The binder, a nanobody, covered a mixed surface of helices, strands and loops on a type II toxin-antitoxin system HicB family antitoxin from Cytophagales. CDR1 and CDR2 lay mainly against helices, while CDR3 ran along a strand and reached the aromatic and acidic side chains nearby. All structures were computed rather than measured, as was every judgement that an edit strengthened, weakened or preserved binding.

Target sequence: MEKKHPEEHIKINRTKSERRFQAELRLVSFKDGEFFMNYIPSLNLTGYGDTDEEARHMLMDIVLKDYIDNLMHLPESDLYIELRQYGWVRKPFLTKQLRNIQFLDTNTIKDTFNLPAETVIEEKYVTA

Starting nanobody sequence: EVQLLESGGGLVQPGGSLRLSCAASGFILGTHQMSWVRQAPGKGPEWVSGISNSGGYTYYAASVKGRFTISRDNSKNTLYLQMNSLRAEDTAVYYCARLLIGESGFGNAPRGQGTLVTVSS

In silico complex, binder last:
Amino acid sequence: MEKKHPEEHIKINRTKSERRFQAELRLVSFKDGEFFMNYIPSLNLTGYGDTDEEARHMLMDIVLKDYIDNLMHLPESDLYIELRQYGWVRKPFLTKQLRNIQFLDTNTIKDTFNLPAETVIEEKYVTA
Amino acid sequence: EVQLLESGGGLVQPGGSLRLSCAASGFILGTHQMSWVRQAPGKGPEWVSGISNSGGYTYYAASVKGRFTISRDNSKNTLYLQMNSLRAEDTAVYYCARLLIGESGFGNAPRGQGTLVTVSS
Repeated sequence: MEKKHPEEHIKINRTKSERRFQAELRLVSFKDGEFFMNYIPSLNLTGYGDTDEEARHMLMDIVLKDYIDNLMHLPESDLYIELRQYGWVRKPFLTKQLRNIQFLDTNTIKDTFNLPAETVIEEKYVTA
Repeated sequence: EVQLLESGGGLVQPGGSLRLSCAASGFILGTHQMSWVRQAPGKGPEWVSGISNSGGYTYYAASVKGRFTISRDNSKNTLYLQMNSLRAEDTAVYYCARLLIGESGFGNAPRGQGTLVTVSS
């Protein structure tokens, strides 16, 4: 490959006094009919709206926060099993940190959402 | 293994009601957005409704808004679709899917086998 993709990261702190989820995540955006879609492939989360801004708000401020809250209340083993299904694995010697061993390319995303081949997919990395 | 099993379909007269269920196994339903998608004979898939992880936010296609209600019971790993005021154009195989899917349908997203709803006089 000529170009490396920026890395996604998750760091989880779960102690009696602290429950923190920190992440750098790949977010893709595209139109689906008349709706704007935002999607985080590595967590399989979507948002949509009449504008990209509405779709982004739904995904980042509502859906993702709801997901993180639910995830952080799971038993520890269930939490890591849930993330593993999307390719998240714990780093050796840095066990609070996870890396993703999967990458959904744009063609796979188009198949997932049944999108026309000419659909423009924009990509960015966001902090959560 | 991940499984979704739809049930509750059948034959109903126009104006009638049906309640569909989707039993999930092999994963924790409460951590996933869920959708109902339908496919009429000879047509492409059509997204019907979606629901957030906790159930606090629900979404509907214009064609069903006000008539259908999506819900979930995460303690039972089950998703529901209450369909009221049914019309002939609601005739389709209904699927639940493990993703909030837009107007283009579900593509390759995980889904169940479907349950047939026929609205006919």

Residues were numbered sequentially along each chain, without an antibody numbering scheme. Each candidate was made from and compared with the baseline, meaning the best design up to that point.

The first candidate changed asparagine 53 to tyrosine in CDR2, where the asparagine rested against target Tyr67. It was predicted to underperform the baseline and was set aside. The tyrosine could not be placed reliably, so no contacts were available to explain the result.

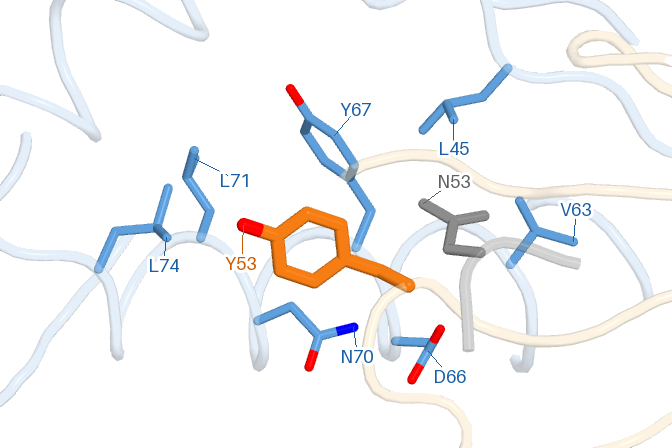
Asparagine 53 to tyrosine near target Val63, Asp66, Tyr67 and Asn70, with the old side chain in gray, the new one in orange and target residues in blue. In every panel, a dashed line is a polar contact in that particular model; the text counts only contacts that most of the models share.

In CDR1, threonine 31 to leucine replaced a residue that lay against target Tyr67 and hydrogen-bonded to Glu82. The edit was predicted to make a far tighter binder, which became the baseline. Leu31 gave up the hydrogen bond but nestled among target Tyr67, Asn70, Leu71 and Glu82, and binder Gly107 gained a backbone bond to target Thr112. The larger nonpolar side chain probably filled this helical patch more completely.

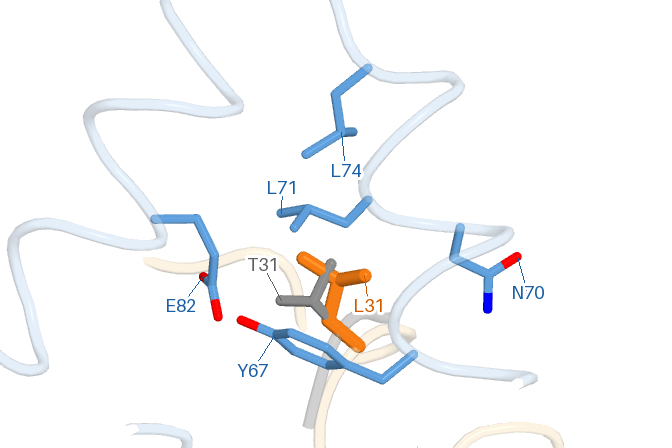
Threonine 31 to leucine, with target Tyr67, Asn70, Leu71, Leu74 and Glu82.

Glycine 107 to threonine altered a CDR3 residue whose backbone hydrogen-bonded to those of target Asp111 and Thr112. This seemed to leave computed affinity far lower, and the glycine stayed. Thr107 had no stable contact, and binder Leu99 lost its packing against target Phe113. A branched side chain may have prevented the close approach that backbone pairing requires.

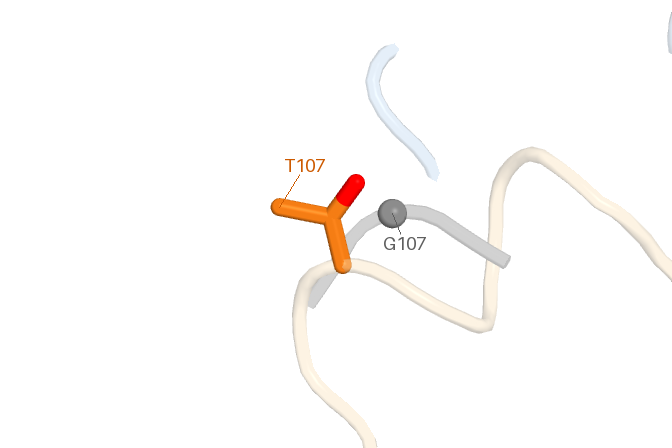
Glycine 107 to threonine, with the old binder overlaid on the new pose and no target residue near enough to draw.

Glycine 105 to threonine added a side chain where CDR3 only grazed target Thr112, Phe113 and Asn114. In the predictions this candidate fell short of the baseline and was dropped. Thr105 brushed only Asn114, and binder Gly107 lost its backbone bond to target Thr112, suggesting that Gly105 helped shape the loop for its neighbours.

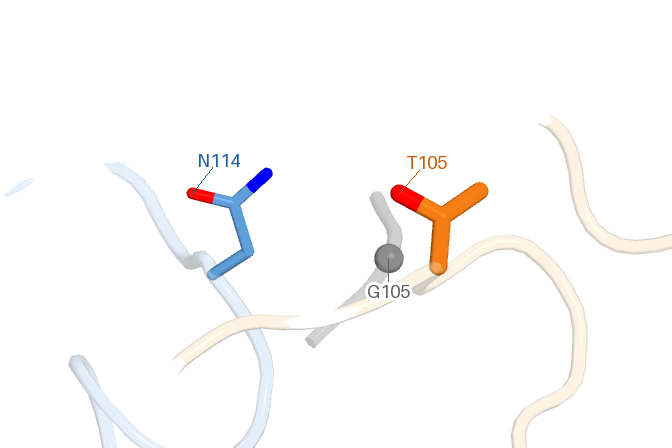
Glycine 105 to threonine, with target Asn114.

Asparagine 53 to serine shortened a residue that, in this baseline, made only glancing contact with target Val63, Asp66 and Tyr67. The modelled binder was neither appreciably tighter nor looser, so Asn53 remained. Ser53 formed a hydrogen bond to Asp66, which may have done little more than replace bonds to water.

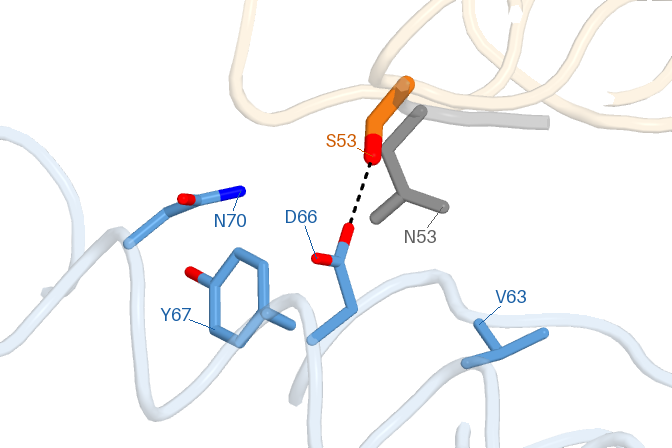
Asparagine 53 to serine, with target Val63, Asp66, Tyr67 and Asn70.

The next candidate combined leucine 100 to asparagine with asparagine 108 to lysine in CDR3. Leu100 had leaned on target Tyr48 and bonded through its backbone to Thr46, while binder Asn108 had paired backbones with target Asp111. Predicted affinity came out lower, and neither edit was kept. Asn100 touched and hydrogen-bonded to Tyr48 but lost the Thr46 bond, and Lys108 merely skimmed target Asp111 and Thr112. Lost nonpolar surface or lost backbone bonding could have been responsible, but the edits were not separated.

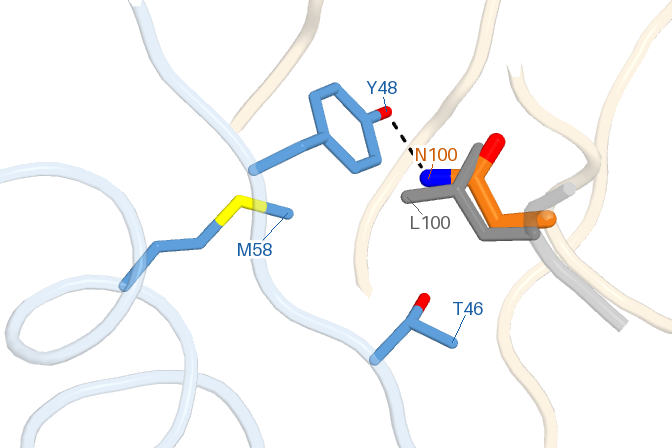
Leucine 100 to asparagine, with target Thr46, Tyr48 and Met58.

Isoleucine 101 to phenylalanine enlarged a CDR3 side chain that sat against target Phe113. The candidate was computed to outperform the baseline and took its place. Phe101 kept that contact and also reached target Thr112, so the broad aromatic ring probably covered more of the surface around Phe113.

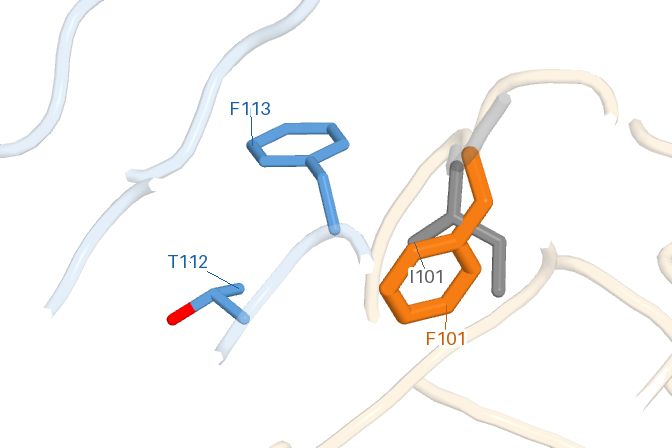
Isoleucine 101 to phenylalanine, with target Thr112 and Phe113.

Glycine 102 to asparagine changed the adjacent residue, which lightly touched target Asp32, Met37 and Phe113. The result was expected to be a much looser binder and was discarded. Asn102 only grazed target Asp32 and Thr112, while binder Ser104 and Asn108 lost their backbone bonds to target Asp32 and Asp111, respectively. The loop may have relied on a conformation that glycine adopts most easily.

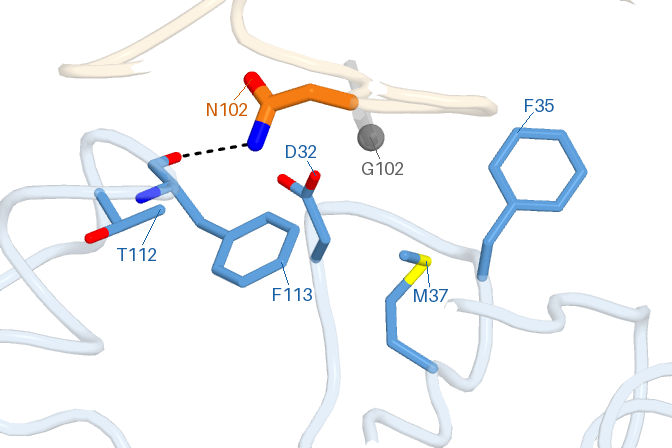
Glycine 102 to asparagine, with target Asp32, Phe35, Met37, Thr112 and Phe113.

Glutamate 103 to phenylalanine was paired with glycine 105 to tryptophan, both in CDR3. The glutamate had rested on target Phe35 and bonded through its backbone to Asp32, and the glycine had skimmed target Thr112 to Asn114. The pair appeared to leave modelled affinity far lower and was not retained. Neither ring found a lasting contact, and binder Arg98 and Leu99 lost contacts with target Asn44. The added bulk probably displaced the loop, though each edit's share was unclear.

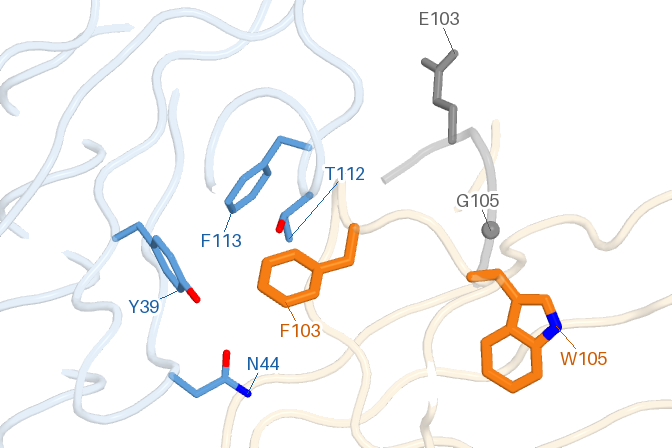
Glutamate 103 to phenylalanine and glycine 105 to tryptophan, with the old binder overlaid on the new pose beside target Tyr39, Asn44, Thr112 and Phe113.

Leucine 100 to isoleucine reshaped a residue that packed against target Thr46 and Tyr48 and made a backbone bond to Thr46. Its predicted standing roughly matched the baseline, which was left unchanged. Ile100 preserved the bond and the Tyr48 contact, while binder Leu99 picked up target Leu45 and Thr46. Either nonpolar isomer apparently suited this strand.

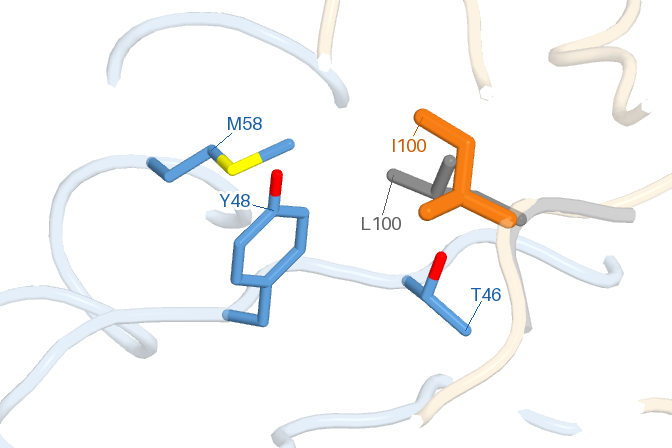
Leucine 100 to isoleucine, with target Thr46, Tyr48 and Met58.

Glutamate 103 to tyrosine was a single edit to the residue contacting target Asp32 and Phe35. By computation it made a looser binder, and the glutamate was kept. Tyr103 had no consistent partner, and binder Phe101 traded target Thr112 for Phe35 and Met37. The ring seemed unable to take over the glutamate's role in positioning the loop.

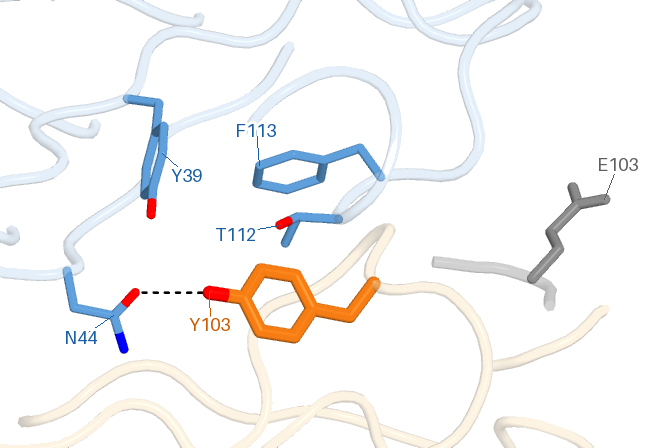
Glutamate 103 to tyrosine, with the old binder overlaid on the new pose beside target Tyr39, Asn44, Thr112 and Phe113.

Glycine 105 to aspartate put a charge where the binder had brushed target Thr112, Phe113 and Asn114. It left predicted affinity much lower, and the baseline stood. Asp105 made no stable contact, the binder shifted on the target, and binder Gln33 and Leu99 came away from target Val63 and Tyr39, respectively. Since neutral threonine was also disfavoured, losing glycine probably mattered in itself, perhaps compounded by repulsion from the target's acidic residues.

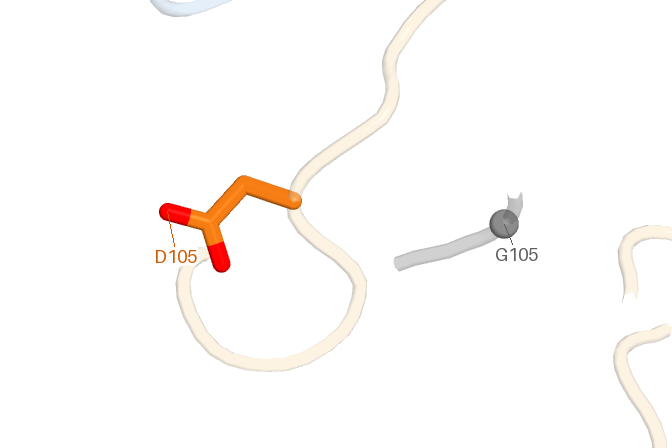
Glycine 105 to aspartate, with the old binder overlaid on the new pose and no target residue within drawing range.

Leucine 99 to alanine came with glutamate 103 to arginine. The CDR3 leucine had sat among target Tyr39, Asn44 and Phe113, and the glutamate had engaged target Asp32 and Phe35. The candidate was predicted to trail the baseline by a wide margin and was dropped. Ala99 lost that packing, making only a backbone bond to target Thr46, while Arg103 held on to Asp32 but left Phe35. A gap left by the leucine was a plausible cause, although neither edit was tested alone.

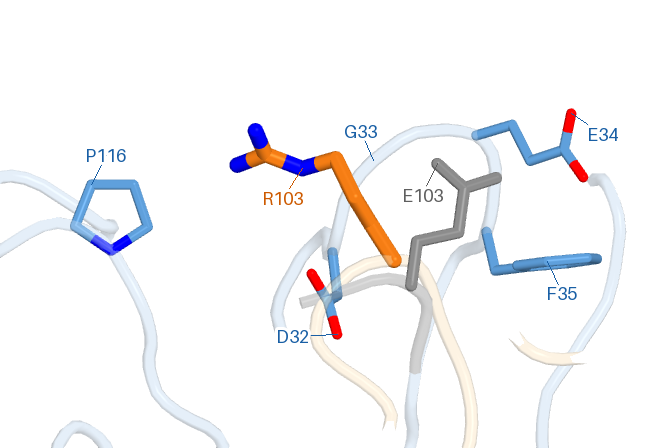
Glutamate 103 to arginine, with target Asp32, Gly33, Glu34, Phe35 and Pro116.

Asparagine 108 to histidine and alanine 109 to valine altered the end of CDR3, where the asparagine paired backbones with target Asp111 and the alanine scarcely reached Thr112. Together they gave a tighter binder in the modelling, and both were carried into the baseline. His108 packed against Asp111 and bonded to it through backbone and side chain, and Val109 settled against Thr112. Binder Phe101 gained a backbone bond to target Tyr48 but left Thr112, and binder Leu100 lost its bond to target Thr46. Fuller coverage of Asp111 and Thr112 probably helped, but neither edit could be credited individually.

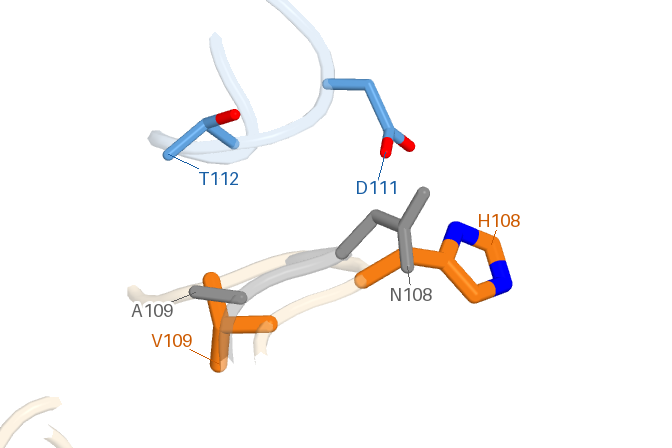
Asparagine 108 to histidine and alanine 109 to valine, with target Asp111 and Thr112.

Leucine 100 to proline was combined with histidine 108 to asparagine. The leucine had lain across target Thr46 and Tyr48, and the histidine had held target Asp111. Computed affinity appeared far lower, so both edits were discarded. Pro100 contacted target Asn44 and Thr46, Asn108 hardly met Asp111, and binder Leu99 lost target Tyr39 and Asn44. Proline, which constrains the backbone and lacks an amide hydrogen, may have distorted this stretch, adding to any cost of removing the histidine.

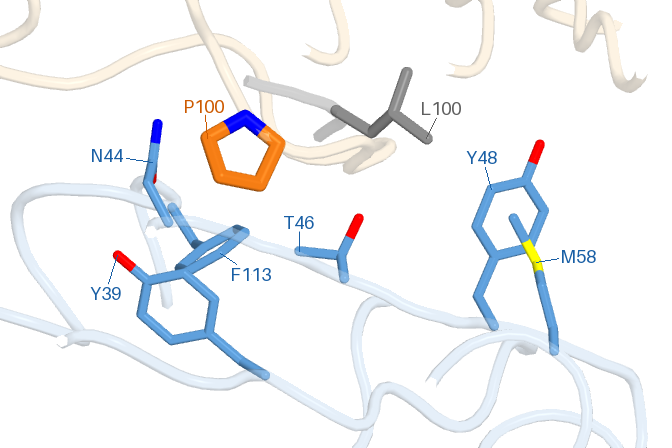
Leucine 100 to proline, with target Tyr39, Asn44, Thr46 and Tyr48.

Glutamate 103 to aspartate accompanied valine 109 to alanine. In this baseline the glutamate lay against target Gly33 and Phe35 and hydrogen-bonded to Asp32 and the backbone of Glu34, while the valine touched target Thr112. The pair was predicted to underperform the baseline greatly and was not adopted. Asp103 made only faint contacts, Ala109 had no steady one, and binder His108 lost its side-chain bond to target Asp111. Aspartate kept the charge but perhaps lacked the reach, although the smaller residue at 109 could also have contributed.

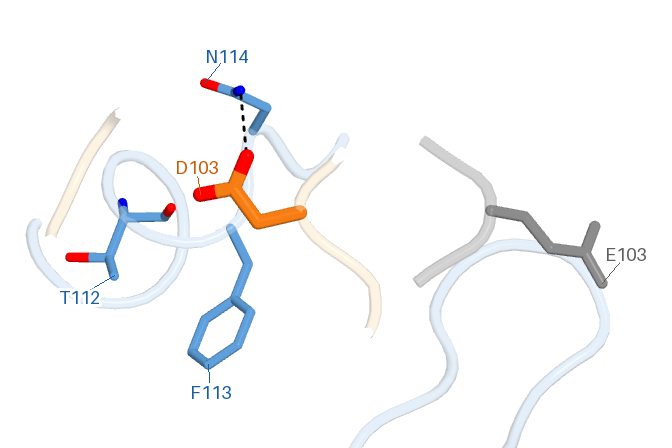
Glutamate 103 to aspartate, with the old binder overlaid on the new pose beside target Thr112, Phe113 and Asn114.

Histidine 32 to phenylalanine in CDR1 was joined by arginine 98 to methionine in CDR3. The histidine had hydrogen-bonded to target Glu82 and Tyr86 and leaned on the latter, and the arginine had bonded to target Gln85 and, through its backbone, Asn44. The edits were expected to make a far looser binder and were not kept. Phe32 still rested on Tyr86 and Met98 grazed it, but those hydrogen bonds were gone. This polar patch probably needed polar partners, though the edits were not assessed separately.

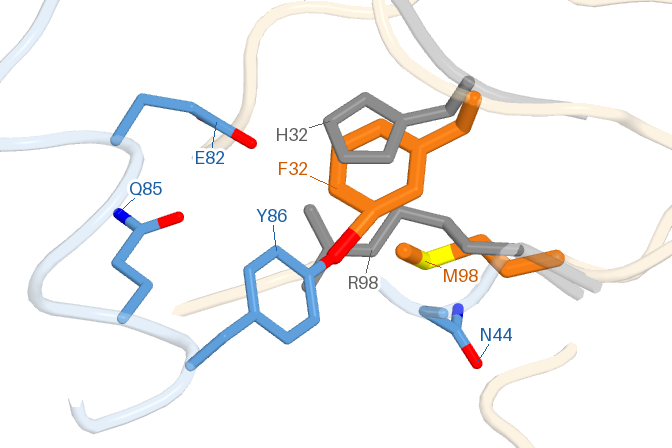
Histidine 32 to phenylalanine and arginine 98 to methionine, with target Asn44, Glu82, Gln85 and Tyr86.

The best design overall carried threonine 31 to leucine, isoleucine 101 to phenylalanine, asparagine 108 to histidine and alanine 109 to valine. It was predicted to bind far better than the starting nanobody, and its interface was modelled with confidence.

Final nanobody sequence: EVQLLESGGGLVQPGGSLRLSCAASGFILGLHQMSWVRQAPGKGPEWVSGISNSGGYTYYAASVKGRFTISRDNSKNTLYLQMNSLRAEDTAVYYCARLLFGESGFGHVPRGQGTLVTVSS

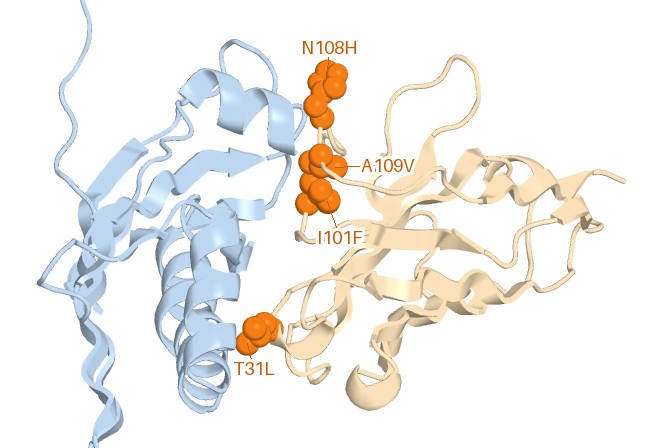
The whole final complex, with the target in pale blue, the binder in pale orange and the side chains that differ from the start as orange spheres.

The predictions favoured a binder that met this target's aromatic patches with sizeable nonpolar side chains: leucine at 31 against target Tyr67, leucine or isoleucine at 100 against target Tyr48, and phenylalanine at 101 against target Phe113. On the less direct evidence of paired edits, they also favoured leucine at 99 near target Tyr39 and valine at 109 on target Thr112, along with hydrogen-bonding side chains at 32, 98 and 108, facing target Glu82 and Tyr86, Gln85, and Asp111, respectively. At 103 they preferred glutamate, which with binder Ser104 held the target segment around Asp32.

The predictions argued against adding side chains to the CDR3 glycines at 102, 105 and 107, and against tyrosine at 53 or 103. Candidates carrying any other replacement tried at 103, or asparagine or proline at 100, were also disfavoured. An added hydrogen bond to target Asp66 was not enough to raise predicted affinity. The favoured designs extended side-chain packing while keeping the CDR3 backbone close against the target.